Interviewer: The starting design is a nanobody against a bacterial HTH cro/C1-type domain-containing protein.

The target sequence is: MRKTKETHTFDFRPLGLAIREARERAGLSRNDLGDKVFYGERHIADIENTGSHPSFQLFHDLVTMFNISVDEYFYPEKKIAKSTTRRQIETSLDLLSDSELKIIQGTIDGILNSRESKK

The nanobody sequence is: QVQLQESGGGLVQAGGSLRLSCAASGSGLRYYLFGWYRQAPGKEREQVAGIFATGSTRYADSVKGRFTISRDNDTVYLQMNSLKPEDTAVYYCAAFNPGVVRRGGPNYYWGQGTQVTVSS

Structure prediction before any mutation:
């Protein structure tokens, strides 16, 4: 049910976008994600695109599945310890071999060296 | 790489119970979602239960209250109670890591399947 204009509601659209981006990075269609959480793809689309509020259980499943930082969206003015991007990178690093981590280290070194070169 | 091996299928009378096991091996298993799927002859494969890395579980309406998915380390179980002839199918264990970047669709790992036959 759409709330009236006099009802104050949490704007879920930024979290919905974060869920969409994470789903796309994982290669999941909305139907694929819906199957995993046992919801229809239209409900997934409503959450992702229009900011429809998921049930608490669905919300918890989605943000923990994709390691999304809730604090980033609940407290946007506060300095948070770890962003969604940082959390997702940290999880991905746990999946890499030592040789693959060396590639990542090289990328990080390249980024930092690029900053130094501009001086 | 993840490898999955199902066991525990067999023949059972209606109203009976079976417990399926899925032994998983590979790296990073703590981040994976696991699920049980089934496919009856002439039907599409369907997910009947899922367990998330957090331990949260979800079920298809057709099996709610009768089936229980659980996980102990690298083994995923499906306890199937009050079995009906309609539950007859090949049951598959599947694993998916939602944190892995993909092009061209999701990369599920599948077991070979185990037959469950429920006689009336």
């Amino acid at each position: 049910m759409r709330k009236t204009k006099e009802t104050h509601t949490f704007d879920f659209r930024p979290l919905g976008l974060a869920i969409r981006e994470a789903r796309e990075r994982a290669g999941l269609s909305r139907n694929d994600l819906g199957d995993k959480v046992f919801y229809g793809e239209r409900h997934i689309a409503d959450i992702e695109n229009t900011g429809s509020h998921p049930s608490f259980q669905l919300f918890h499943d989605l943000v923990t599945m994709f390691n999304i930082s809730v604090d980033e969206y609940f407290y946007p003015e506060k300095k948070i310890a770890k962003s969604t991007t940082r959390r997702q990178i940290e999880t991905s690093l746990d999946l890499l071999s030592d040789s693959e981590l060396k590639i990542i280290q090289g990328t990080i070194d390249g980024i930092l060296n690029s900053r130094e070169s501009k001086k | 790489q993840v490898q999955l091996q199902e066991s525990g299928g067999g023949l059972v009378q209606a109203g009976g119970s079976l417990r399926l096991s899925c032994a998983a091996s590979g790296s990073g298993l703590r981040y994976y979602l696991f699920g049980w799927y089934r496919q009856a002859p002439g039907k599409e494969r369907e997910q009947v239960a899922g367990i998330f890395a957090t331990g949260s579980t979800r079920y298809a309406d057709s099996v709610k209250g009768r089936f229980t998915i659980s996980r102990d380390n690298d083994t995923v179980y499906l306890q199937m109670n009050s079995l009906k002839p309609e539950d007859t199918a090949v049951y598959y264990c599947a694993a998916f890591n939602p944190g892995v970047v993909r092009r061209g669709g999701p990369n599920y790992y599948w077991g070979q399947g185990t037959q469950v036959t429920v006689s009336s």

How does it sit?

Designer: Its CDR1 meets target T91, D94 and L95. CDR2 lies over target V37, F38 and the helix bearing D61 and M65, while CDR3 reaches target R25, L28, K36 and F66. Numbering is sequential along each chain, with no antibody scheme. Every structure and binding outcome here is computed rather than measured.

Interviewer: What does the CDR3 mutation V101P do in the first round?

Designer: It ranks better and becomes the baseline, the design that the next mutations build on. Valine only grazes target R25, and proline grazes R25 and A26. Those contacts explain little, though proline may stiffen the loop in a useful shape.

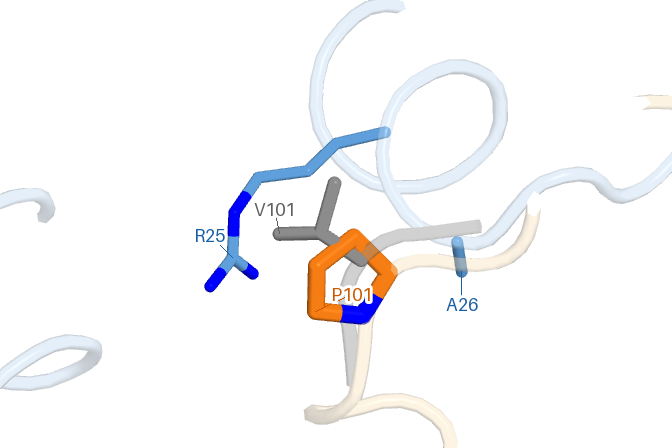
V101P beside target R25 and A26, with the old side chain gray, the new one orange and target residues blue. These views use one predicted model apiece and draw its polar contacts as dashes; only those that persist from model to model count as bonds in the text.

Interviewer: And S56T, in CDR2?

Designer: It is predicted to bind worse, so serine stays. Serine hydrogen-bonds to target Q57 and D61, whereas threonine merely brushes them, and binder R58 loses its packing against target V37. The added methyl group may keep the hydroxyl from lining up.

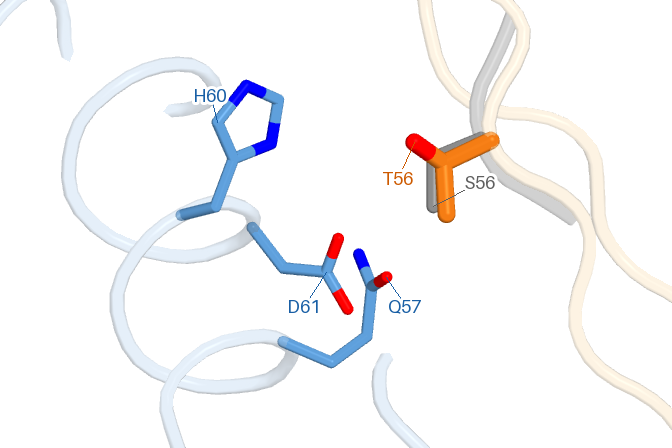
S56T with target Q57, H60 and D61.

Interviewer: What about R58V in CDR2 with P106Y in CDR3?

Designer: The pair ranks worse and is dropped. Valine keeps arginine's contact with target F38 but gives up the D61 salt bridge and both interactions with V37. Neither residue at binder position 106 makes steady contact in this comparison, so I suspect position 58, though it isn't isolated.

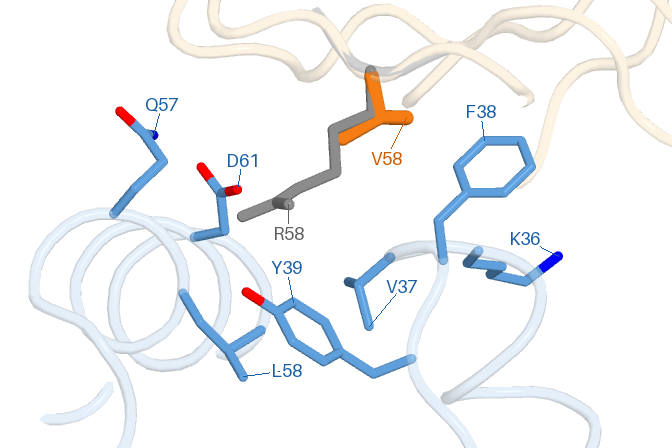
R58V with target V37, F38 and D61.

Interviewer: How do Y31L in CDR1 and G99F in CDR3 fare together?

Designer: They are predicted to bind better, and both join the baseline. Leucine keeps target T91 and trades tyrosine's contacts with D94 for packing against L95. Phenylalanine replaces glycine's backbone hydrogen bond to target R25 with packing against F66, N67 and T91. Burying more nonpolar surface may outweigh the lost bonds and some lost CDR2 contacts, but this round credits neither mutation alone.

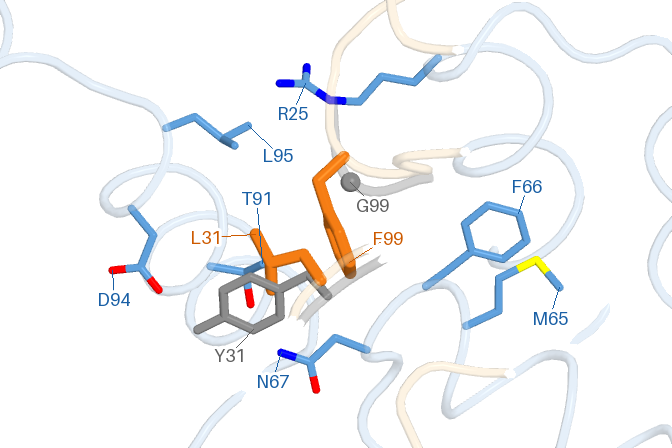
G99F and Y31L with target F66, N67, T91, D94 and L95.

Interviewer: What happens with L33K in CDR1 plus R58T?

Designer: That design ranks far worse and is set aside. In the baseline, leucine rests against target M65 and arginine pairs with target D61. The mutant cannot be placed reliably, so there are no new contacts to read. A charge beside methionine and a missing salt bridge could both contribute.

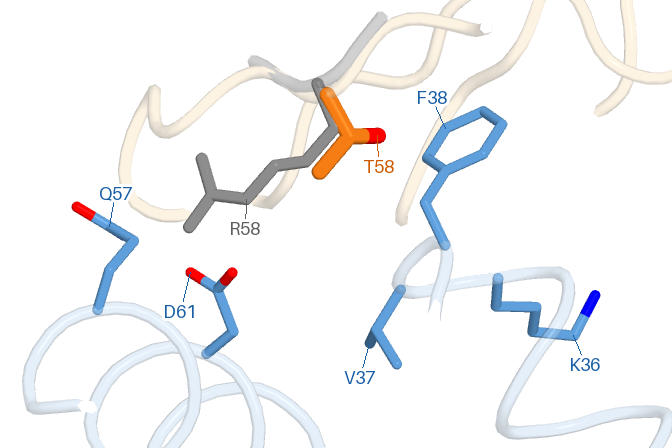
R58T with target F38, Q57 and D61.

Interviewer: Suppose position 99 returns to glycine, with F99G?

Designer: It ranks worse, so phenylalanine stays. The packing against target F66, N67 and T91 disappears, and regained CDR2 contacts with target H60 and Q57 don't compensate. This isolates a contribution from the ring, while the effect of Y31L alone remains unknown.

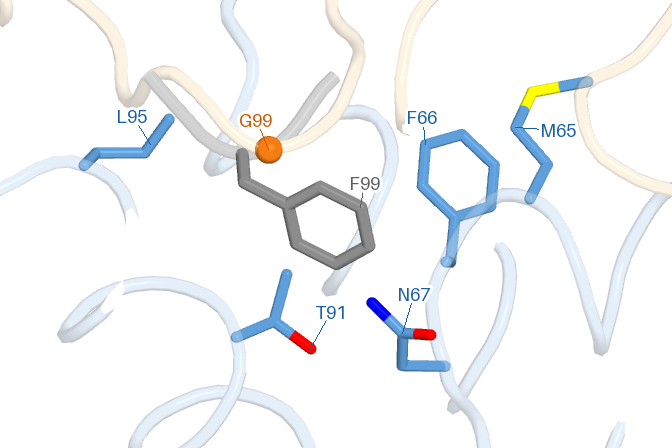
F99G with target F66, N67 and T91.

Interviewer: And Y59K, in CDR2?

Designer: The ranking is about the same, and the baseline keeps tyrosine. Either side chain only skims target F38, which may be why such different chemistry is tolerated.

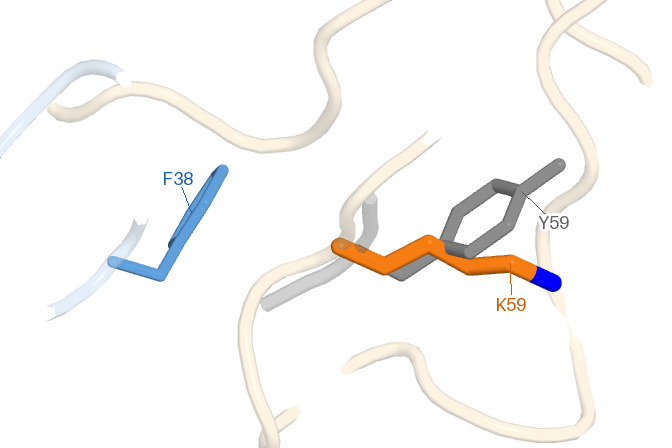
Y59K beside target F38.

Interviewer: What does R102N do in CDR3?

Designer: Predicted binding is essentially unchanged, so arginine remains. Both residues lie against target G27 and form a backbone-to-backbone hydrogen bond with target R25. The main chain seems to do the work here.

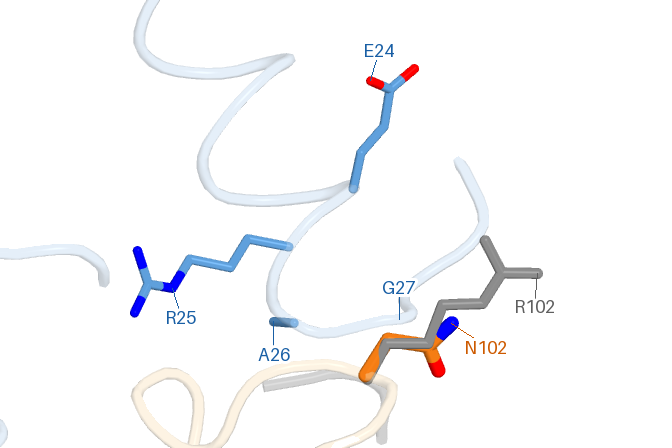
R102N with target R25, A26 and G27.

Interviewer: How about F52W in CDR2 with F96Y in CDR3?

Designer: Together they are predicted to bind worse, and neither is kept. Tryptophan adds target K36 to phenylalanine's contacts with V37, D61 and M65, and tyrosine preserves those with target L28 and K36. However, binder N107 loses its hydrogen bond to the backbone of target A26. The extra bulk may shift the loops, though either mutation could be responsible.

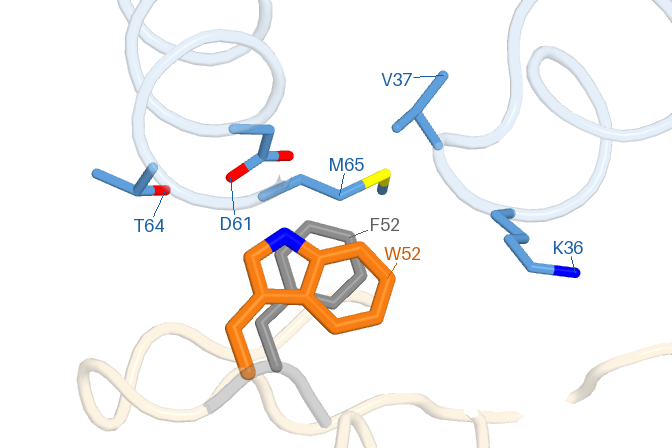
F52W with target K36, V37, D61 and M65.

Interviewer: And the round combining R58G with P101E?

Designer: It ranks far worse, leaving the baseline as it is. Glycine loses the salt bridge to target D61 and the packing against F38 and Q57. Glutamate exchanges proline's packing against target R25 for a backbone hydrogen bond, and other CDR3 contacts shift, with binder Y108 no longer packed against target K36. Both loops change, so the cost can't be assigned to one.

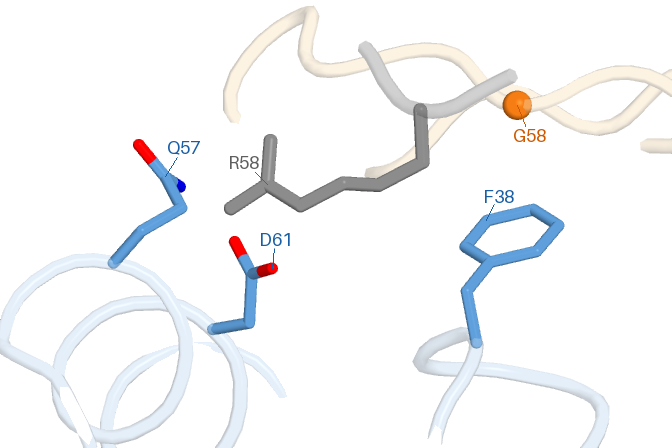
R58G with target F38, Q57 and D61.

Interviewer: What about F52L by itself?

Designer: It ranks about level with the baseline, which keeps phenylalanine. Leucine loses target V37 but still lies against D61 and M65, suggesting that a nonpolar side chain can serve here without a ring.

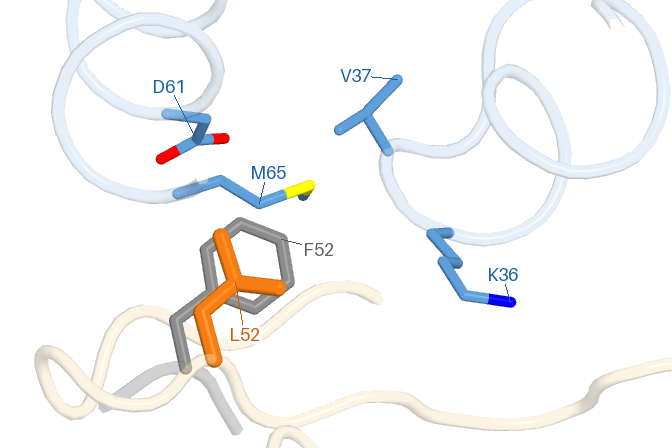
F52L with target V37, D61 and M65.

Interviewer: And F99D?

Designer: Aspartate is predicted to bind far worse and is discarded. No reliable binding arrangement emerges for it. My inference is that a carboxylate, which is costly to strip of water, suits the patch around target F66 and T91 even less than having no side chain.

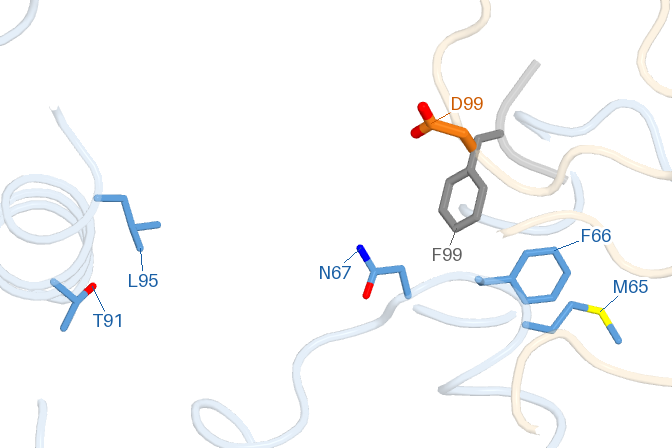
F99D with target F66, N67 and T91.

Interviewer: What comes of R58K?

Designer: There is little change in rank, and arginine stays. Lysine loses the packing against target Q57 but retains F38 and the D61 salt bridge. A long, positively charged side chain appears to be enough.

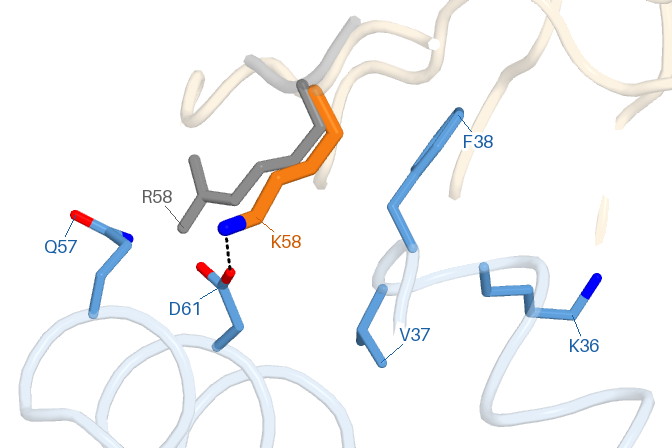
R58K with target F38, Q57 and D61.

Interviewer: How does G28N fare, in CDR1?

Designer: It is predicted to bind better and enters the baseline. Glycine has no steady contact, while asparagine hydrogen-bonds to the backbone of target D94 and rests against L95. Binder S56 also regains its bond to target Q57. The amide plausibly adds an anchor on the helix beside CDR1.

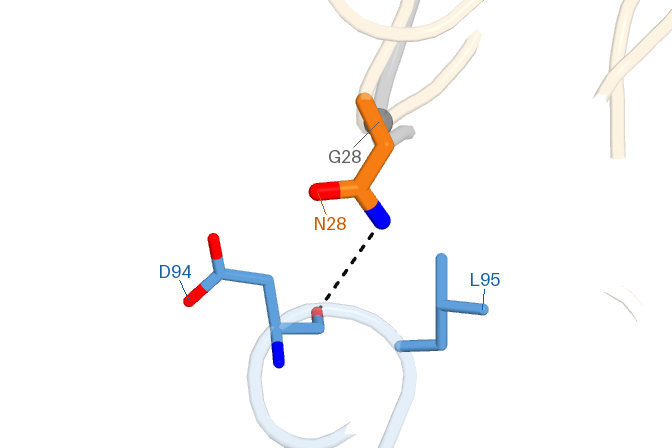
G28N with target D94 and L95.

Interviewer: And F52H?

Designer: Histidine ranks worse and isn't adopted. It hydrogen-bonds to target T64 and the M65 backbone, but leaves V37 and D61, and binder S56 and R58 both lose their bonds to target Q57. The polar ring may draw CDR2 into a poorer position despite its own new bonds.

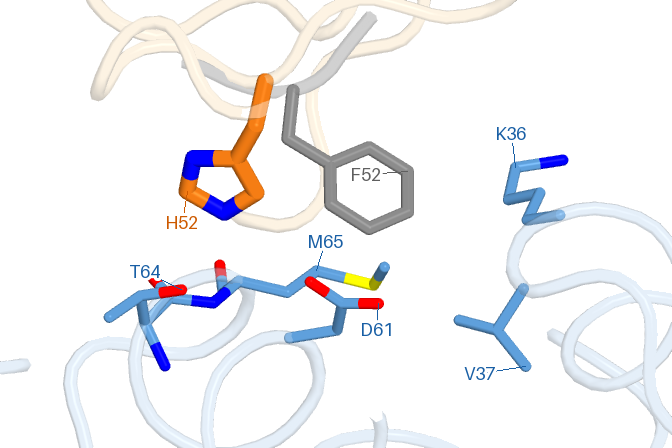
F52H with target V37, D61, T64 and M65.

Interviewer: What about R58L together with R102D?

Designer: The pair is predicted to bind worse, so both arginines remain. Leucine still lies against target V37 and F38, but loses the D61 salt bridge and the bonds to the V37 and Q57 backbones. Aspartate keeps the contacts with target R25 and G27. That points toward position 58, although the charge reversal at 102 could also matter.

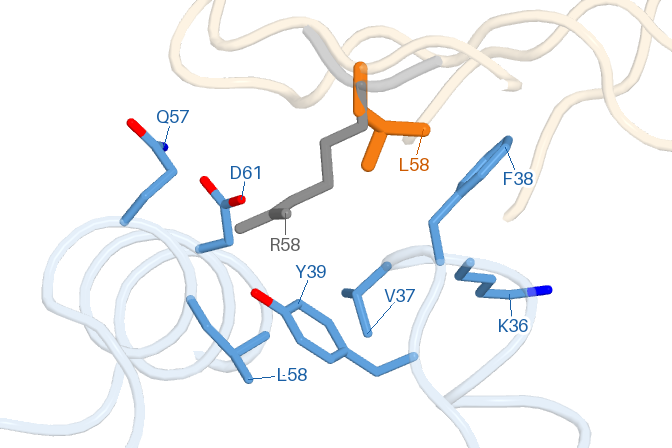
R58L with target V37, F38, Q57 and D61.

Interviewer: And N28G with P98W, in CDR1 and CDR3?

Designer: This combination ranks far worse and is dropped. Glycine gives up asparagine's hold on target D94 and L95. Tryptophan keeps proline's contacts with target M65 and F66 and adds L28 and K36, but binder L33 loses target M65 and binder S56 loses its bond to target D61. The large ring may crowd its neighbours, though its share of the loss isn't isolated.

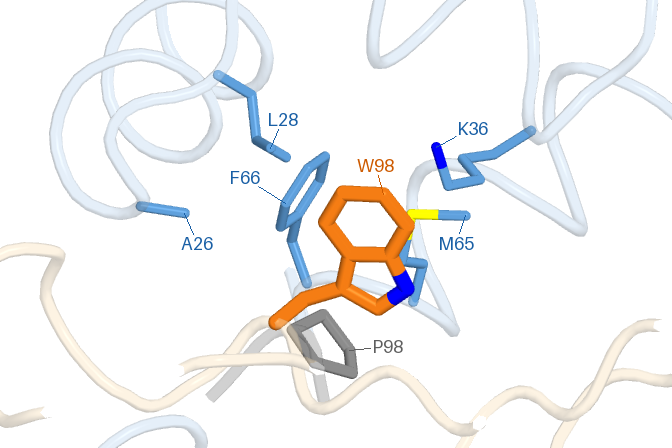
P98W with target L28, K36, M65 and F66.

Interviewer: Which design comes out best overall?

Designer: The one carrying G28N, Y31L, G99F and V101P. It ranks far better than the start, and its interface is predicted with confidence.

Its sequence is: QVQLQESGGGLVQAGGSLRLSCAASGSNLRLYLFGWYRQAPGKEREQVAGIFATGSTRYADSVKGRFTISRDNDTVYLQMNSLKPEDTAVYYCAAFNPFVPRRGGPNYYWGQGTQVTVSS

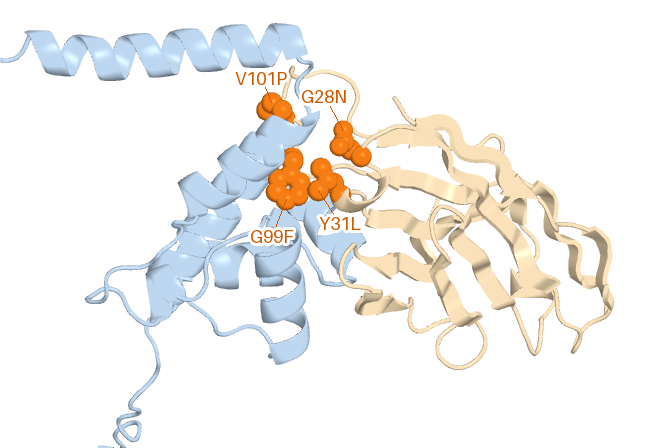
The whole final complex, with the target pale blue, the binder pale orange and side chains that differ from the start as orange spheres.

Interviewer: So what does this target want from a binder?

Designer: The predictions favor a large nonpolar side chain at binder position 99, against target F66, N67 and T91, and asparagine at 28, reaching the backbone of target D94. They favor proline at 101, serine at 56, phenylalanine or leucine at 52, and arginine or lysine at 58 to pair with target D61. Binder L33, F96 and P98 supply further nonpolar packing, though none is varied alone, while positions 59 and 102 each tolerate a quite different residue.

They disfavor glycine or aspartate at 99, threonine at 56 and histidine at 52. Designs with an uncharged residue at 58, lysine at 33 or tryptophan at 52 or 98 also rank worse, always alongside a second mutation. An added contact seems worthwhile only when it outweighs what the neighbouring residues give up.